Tuning an antibody Fv against a CsbD-like protein

The target is a CsbD-like domain-containing protein, and the sequence here may be just one domain of it. The antibody site spans several helices and their connecting loops, mixing nonpolar patches with charged side chains.

Target sequence: MNNDIAAGKWKQMVGKAKTAWGELTDDELTKAEGRADKLAGLIQERYGKTREQAELEVRRFFDSNRDF

Starting Fv: VH: QVQLVQSGAEVKKPGSSVKVSCKASGGDIIDFIISWVRQAPGQGLEWMGWIRPLLGSTNYAQKFQGRVIITADESSNTAYMELNSLKSEDTAVYYCAKMEPFDPEDPNQPTAFAPVIWGQGTMVTVSS VL: DIVLTQTPLSLPVSLGDQASISCRSSQSIVNSYGNGYVHWYLQKPGQSPKLLIYKDSNRFSGVPDRFSGSGSGTDFTLKISRVEAEDLGVYFCSQRGRVMTYTFGAGTKLELK

Predicted starting complex, target first:
Amino acid sequence: MNNDIAAGKWKQMVGKAKTAWGELTDDELTKAEGRADKLAGLIQERYGKTREQAELEVRRFFDSNRDF
Amino acid sequence: QVQLVQSGAEVKKPGSSVKVSCKASGGDIIDFIISWVRQAPGQGLEWMGWIRPLLGSTNYAQKFQGRVIITADESSNTAYMELNSLKSEDTAVYYCAKMEPFDPEDPNQPTAFAPVIWGQGTMVTVSS
Amino acid sequence: DIVLTQTPLSLPVSLGDQASISCRSSQSIVNSYGNGYVHWYLQKPGQSPKLLIYKDSNRFSGVPDRFSGSGSGTDFTLKISRVEAEDLGVYFCSQRGRVMTYTFGAGTKLELK
Repeated sequence: MNNDIAAGKWKQMVGKAKTAWGELTDDELTKAEGRADKLAGLIQERYGKTREQAELEVRRFFDSNRDF
Repeated sequence: QVQLVQSGAEVKKPGSSVKVSCKASGGDIIDFIISWVRQAPGQGLEWMGWIRPLLGSTNYAQKFQGRVIITADESSNTAYMELNSLKSEDTAVYYCAKMEPFDPEDPNQPTAFAPVIWGQGTMVTVSS
Repeated sequence: DIVLTQTPLSLPVSLGDQASISCRSSQSIVNSYGNGYVHWYLQKPGQSPKLLIYKDSNRFSGVPDRFSGSGSGTDFTLKISRVEAEDLGVYFCSQRGRVMTYTFGAGTKLELK
């Protein structure tokens, strides 16, 4: 996926992700490893959102933290 | 320090709408989770809903679903709550509050959130 | 939805008394639904609510040690070891529900006899 975040950079972002998606646990976010498809799947499951809505949230989060 | 400053008191007629503003300073509202909570005179606190402007998502208490609209405007650093089809029982002080995250004791649990930074409140009176 | 039941609704005291306020949740939501934590607020007349205790028992910054919280599951308690005049007001418990829904108790008014 062109939209993925490298695993090392993802470790730095997990704290912000816990705040953004408060229904997701630290363990779930850590295991997502910056993969946009996996994170979108977790958001769909916990928040009951469509795939398109979940993917939009992931993109917004990644874009806001690109220079992190 | 983050601060939330709300718009002034309003008097409304039944059947009309009200839109209360909540301007943030000391931080960017795009990064916040903002809840709206109301309190009728002499009564308790009633959670209405929240917004996560960064993600473009809202969630409303079931009681207010269909009547409440919560929005945020990043350029003005302001959140808004609009309540439609007003009734006399909607007479209350309306607060905005920034939700703060707290780490759970068990990392297999989700983040705990609670309103910590509150606006000063906006009195909305609904009377004929 | 979660219902928080506070008792008593009114608690008349003398200054220096110990006060105890109960908050009961209609269901336990620990684990995958939420963390079940209760938070406590004080609202003084004409003011916004202020956080006192978060995550059941942790005092928020600047809160005196005469305030303590305890409990688990569905039963939670706020205690004030020696009531002072600045402690008068309405106390609320709160709890997060699923998908970041939120609930407050009806409040307990701490007032002088």

Binder residues are labelled heavy or light and numbered sequentially along each chain, not by an antibody scheme. All structures and binding effects below are computed, and none has been checked by experiment. Each mutant is built from, and compared with, the best design so far, called the template.

1. What does heavy N108->G do in CDR-H3? Predicted affinity is essentially unchanged, and the template stays. The asparagine only grazes target T25 and D27, as does the glycine, so the amide probably contributes little. Neighbouring heavy P107 gains contact with target D26, without a net benefit.

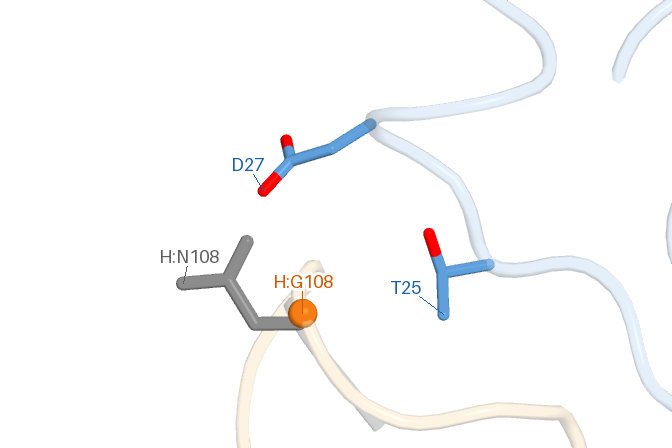
Heavy N108->G beside target T25 and D27, with the old side chain gray, the new one orange and target residues blue. Dashes in these pictures mark polar contacts in a single prediction; the text follows the consensus of the predictions, so the two can differ.

2. How does heavy L54->W + L55->Y + T111->N fare? It is predicted to weaken binding greatly and is dropped. In the template's CDR-H2, heavy L54 sits at the interface edge while heavy L55 nestles against target A20, W21 and E57. In CDR-H3, heavy T111 hydrogen-bonds to the backbone of target K18 and G22. The mutant cannot be placed reliably, so no single swap can be blamed.

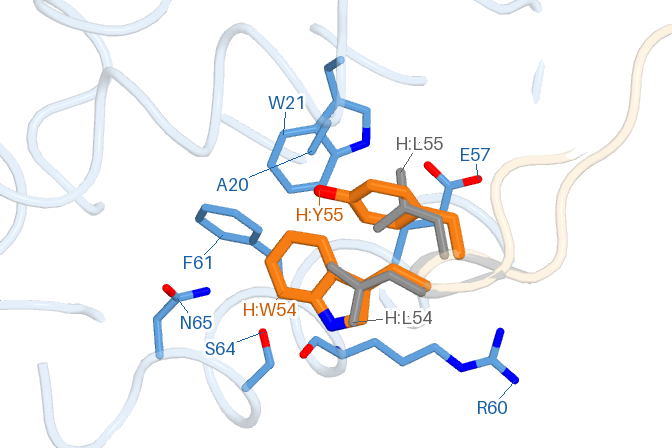
Heavy L54->W + L55->Y, overlaid on the template's pose, near target A20, W21, E57, R60, F61 and S64.

3. What follows from heavy R52->Y in CDR-H2? Predicted affinity holds steady, so the swap is not kept. Arginine hydrogen-bonds to the backbone of target A20 and forms a salt bridge with target E57, but lies near the positive target K49. Tyrosine simply rests against target A20, while heavy L54 settles against target S64. New packing and less repulsion may offset the lost bonds.

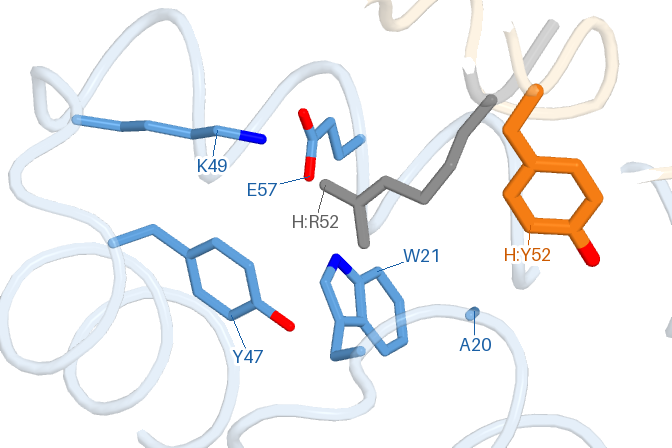
Heavy R52->Y among target A20, W21, Y47, K49 and E57.

4. What about heavy L55->Y alone? Predicted affinity decreases sharply, and leucine stays. No dependable bound structure emerges, but the space by target A20, W21 and E57 plausibly suits a compact aliphatic group better than a long ring with a hydroxyl. This swap could be enough to explain mutant 2, though that does not clear the others made there.

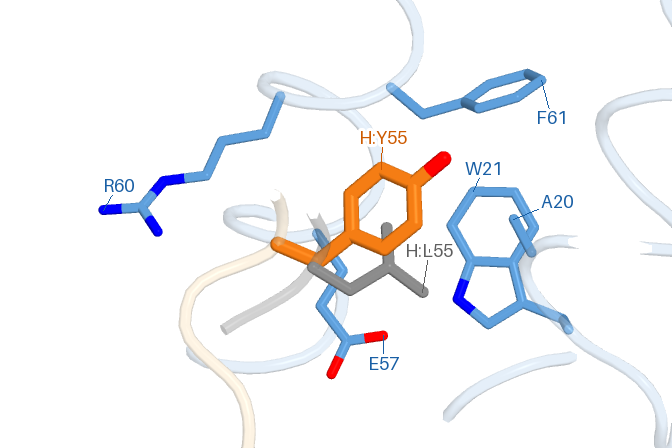
Heavy L55->Y with target A20, W21, E57, R60 and F61.

5. Where does heavy P107->H + P110->T + F113->Q, all in CDR-H3, lead? To a large decrease in predicted affinity, so the template stands. Originally, heavy P107 skims target T25 to D27, heavy P110 lies against target E23, and heavy F113 covers target T19 and G22. The mutant's placement is uncertain. Proline restricts the backbone, so replacing both may loosen the loop.

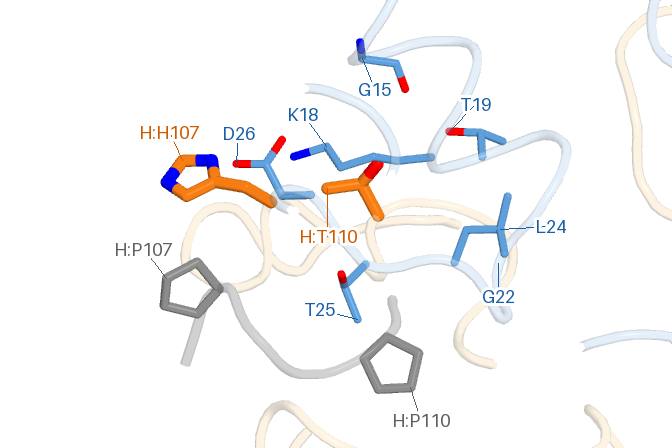
Heavy P107->H + P110->T, overlaid on the template's pose, near target K18, T19, G22, T25 and D26.

6. How much does heavy F113->N matter? Hardly at all for predicted affinity, and the template keeps phenylalanine. The ring's packing against target T19 and G22 shrinks to a glancing contact with that glycine. A visible contact, it seems, need not be an essential one.

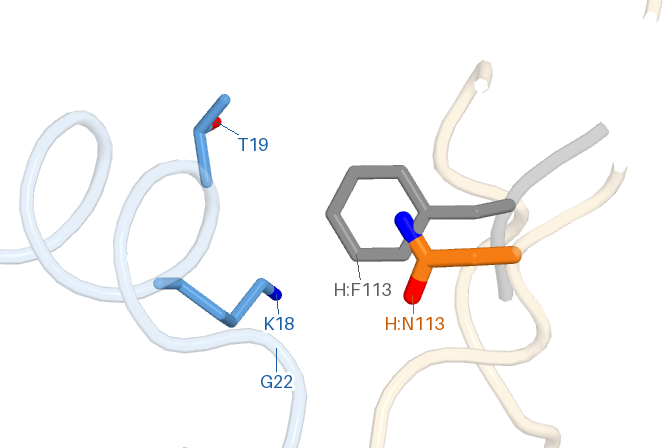
Heavy F113->N beside target K18, T19 and G22.

7. What happens with heavy I33->L + heavy P104->E + light Y33->F, in CDR-H1, CDR-H3 and CDR-L1? Predicted affinity increases, and this mutant becomes the template. Heavy 33 and light 33 lose faint contacts with target T19 and E23, respectively. Target K18 loses its salt bridge to heavy D103, but now lies against heavy T111 and brushes the oppositely charged heavy E104. These contacts do not clearly explain the gain, and no swap can take sole credit.

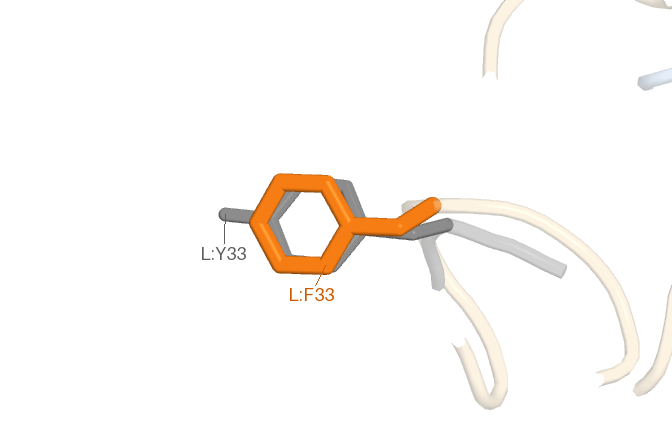
Light Y33->F, with no target residue close enough to be drawn.

8. What is the effect of heavy R52->W + heavy S57->N + light R98->T? The combination is predicted to weaken binding severely and is discarded. In the current template, heavy R52 hydrogen-bonds to the backbone of target T19 and A20, heavy S57 bonds to target K49, and light R98 in CDR-L3 just reaches target E23. Tryptophan may crowd CDR-H2, but without a trustworthy model of the mutant complex that remains a guess.

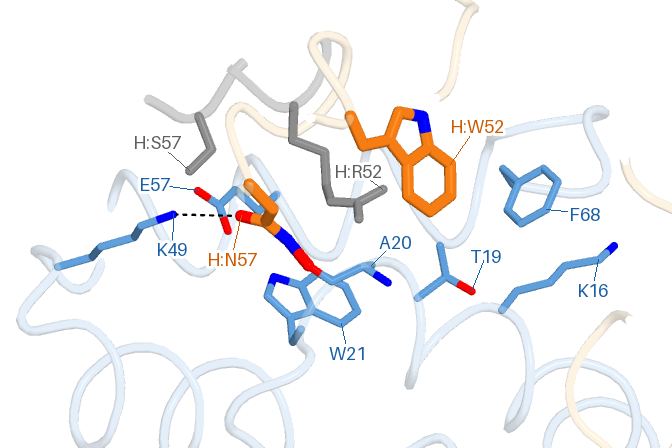
Heavy R52->W + S57->N near target T19, A20, W21, K49 and E57.

9. And heavy R52->P + heavy L55->F + light V99->L? Predicted affinity decreases steeply, so none is retained. Proline cannot supply arginine's hydrogen bonds to target T19 and A20. Phenylalanine leans on target R60, giving up leucine's contacts with target A20, W21, E57 and F61. Light 99 keeps its backbone bond to target E23 but leaves target Y47, and heavy T111 lets go of target K18. New packing by heavy P53 and L54 apparently cannot compensate. As in mutant 4, a ring seems ill-suited to heavy 55, though here it is not isolated.

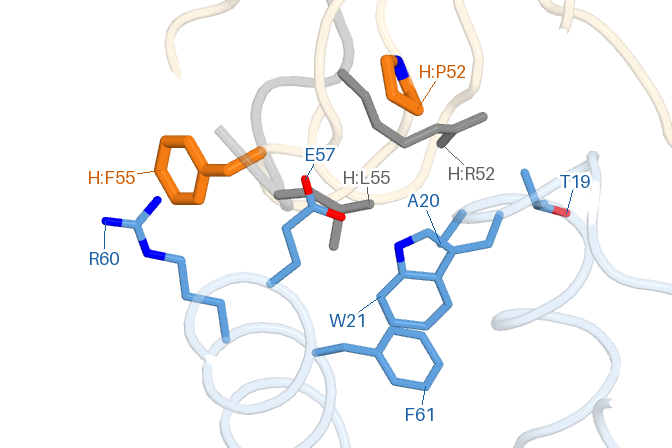
Heavy R52->P + L55->F with target T19, A20, W21, E57, R60 and F61.

10. Which way does heavy G56->S + S57->G + P107->D move things? It is predicted to weaken binding markedly, leaving the template in place. Heavy S56 gains a hydrogen bond to target R60, but heavy L55 loses its own, and the bond from heavy 57 to target K49 disappears. Aspartate preserves proline's backbone bonds to target D26 and D27, yet brings negative charge to this acidic patch, probably at a cost. Heavy T111 also loses target K18, which bonds to heavy Q109 instead.

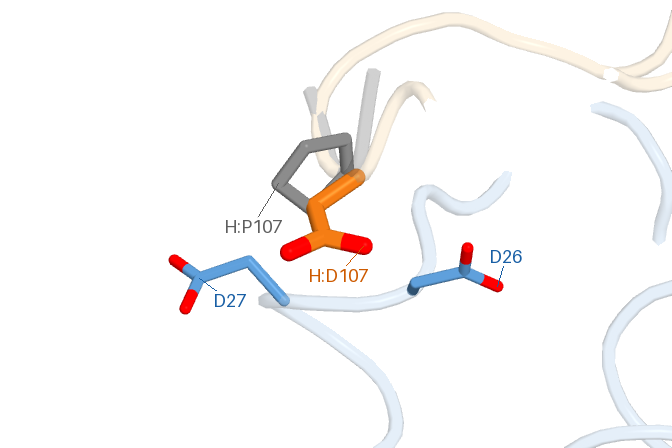
Heavy P107->D beside target D26 and D27.

11. Does heavy L54->N make a difference? Yes, predicted affinity decreases, and leucine is kept. It only brushes target R60 and S64, and asparagine still brushes the former, so the contacts explain little. Perhaps a nonpolar side chain here helps seat neighbouring heavy L55.

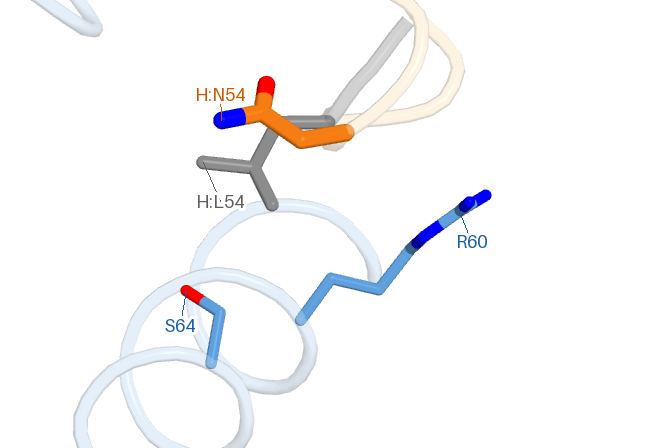
Heavy L54->N near target R60 and S64.

12. What does light R96->N do in CDR-L3? It leaves predicted affinity about level and is not adopted. Arginine forms a salt bridge with target E23 and a hydrogen bond to the backbone of target G22, whereas asparagine merely grazes target K18. However, the modelled Fv now sits differently, so the tie does not show that those bonds are dispensable in the original arrangement.

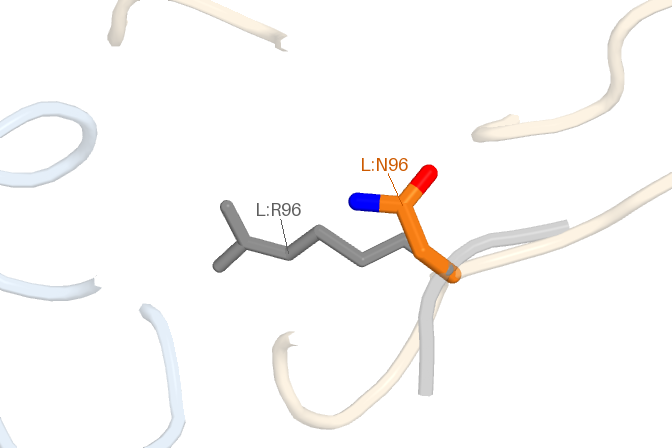
Light R96->N, with the template overlaid on the mutant's pose and no target residue close enough to be drawn.

13. How about heavy P107->N + heavy N108->G + light R96->A? A large decrease in predicted affinity rules it out. In the template, heavy P107 rests on target D26 and shares backbone hydrogen bonds with target D26 and D27, while light R96 holds target G22 and E23. The mutant has no reliable placement. Since heavy N108->G is neutral in the starting design, suspicion falls on the other swaps, or on the flexibility of adding glycine just where a proline is lost.

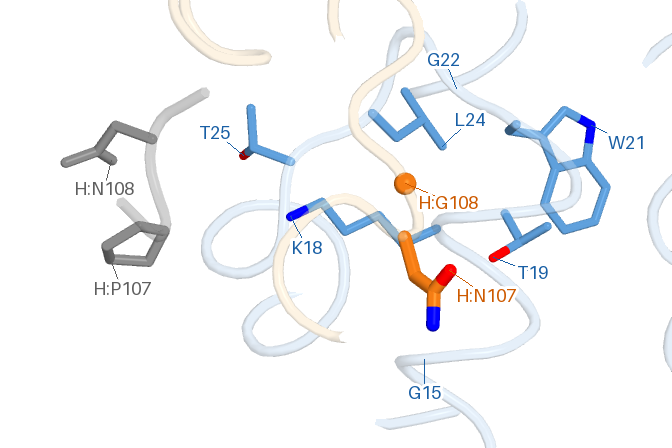
Heavy P107->N + N108->G, overlaid on the template's pose, near target K18, T19, W21, G22 and T25.

14. What comes of heavy L54->Y + L55->I + N108->D? Predicted affinity decreases, and the template is unchanged. Tyrosine adds packing with target A20, F61 and S64 and a hydrogen bond to target N65, while isoleucine preserves leucine's contacts. But aspartate sits near the like-charged target D27. Elsewhere, heavy T111 and light R96 lose hydrogen bonds to the target backbone, and heavy F113 slips off target T19. Repulsion and these losses may outweigh the richer CDR-H2 contacts.

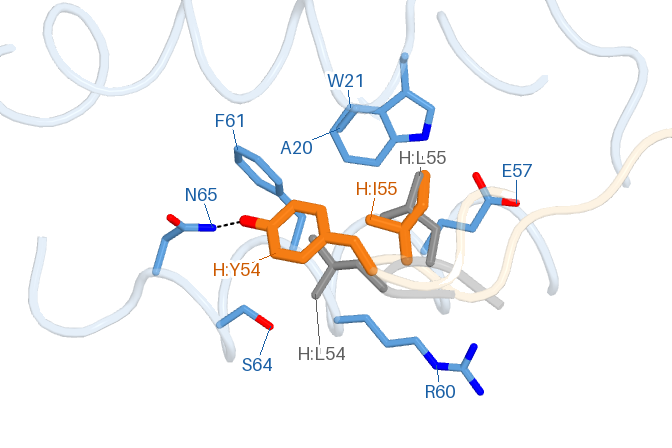
Heavy L54->Y + L55->I with target A20, W21, E57, F61, S64 and N65.

15. What does heavy P110->R bring to CDR-H3? It is predicted to strengthen binding, and the mutant becomes the template. Proline only lies against target E23, whereas arginine keeps that packing and adds a salt bridge. Because the swap comes alone, the gain belongs to it, most likely through this pairing of opposite charges.

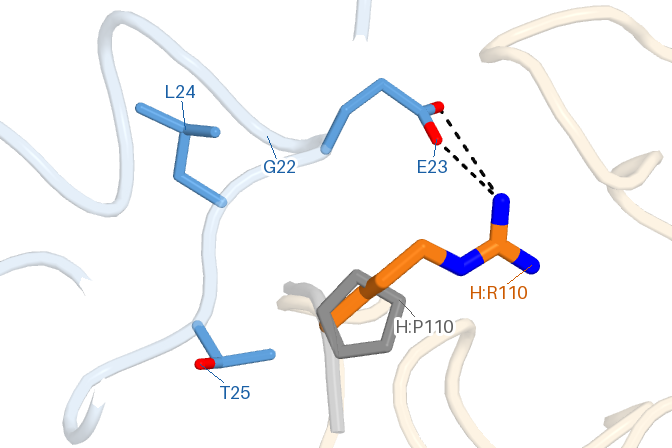
Heavy P110->R beside target G22, E23, L24 and T25.

The best design overall is mutant 15, carrying heavy I33->L + heavy P104->E + heavy P110->R + light Y33->F. Its predicted affinity is far above that of the starting Fv, and its interface is modelled with moderate confidence.

Final Fv: VH: QVQLVQSGAEVKKPGSSVKVSCKASGGDIIDFLISWVRQAPGQGLEWMGWIRPLLGSTNYAQKFQGRVIITADESSNTAYMELNSLKSEDTAVYYCAKMEPFDEEDPNQRTAFAPVIWGQGTMVTVSS VL: DIVLTQTPLSLPVSLGDQASISCRSSQSIVNSFGNGYVHWYLQKPGQSPKLLIYKDSNRFSGVPDRFSGSGSGTDFTLKISRVEAEDLGVYFCSQRGRVMTYTFGAGTKLELK

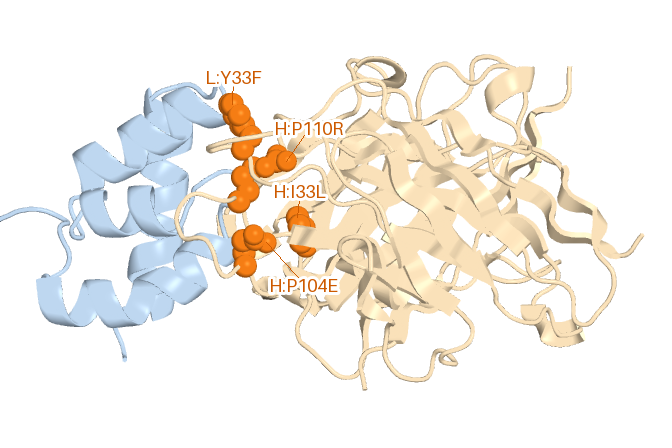
The whole final complex, with the target pale blue, the binder pale orange and side chains that differ from the start as orange spheres.

What, then, does this target want? The predictions favor positive charge around target E23, supplied by heavy R110 and light R96, alongside a backbone hydrogen bond from light M100. They favor leucine at heavy 55, against target A20, W21 and E57, and leucine over asparagine at heavy 54. Heavy S57 at target K49, heavy P107 at target D26 and D27, and heavy T111 at target K18 also look worth keeping, although each is changed only in combination. There is more latitude at heavy 52 and 113, which accept tyrosine and asparagine, respectively, in the starting design.

The predictions argue against aromatic rings at heavy 55. More tentatively, they discourage acidic side chains at heavy 107 and 108, facing target D26 and D27, and combined swaps that disturb several anchoring contacts at once.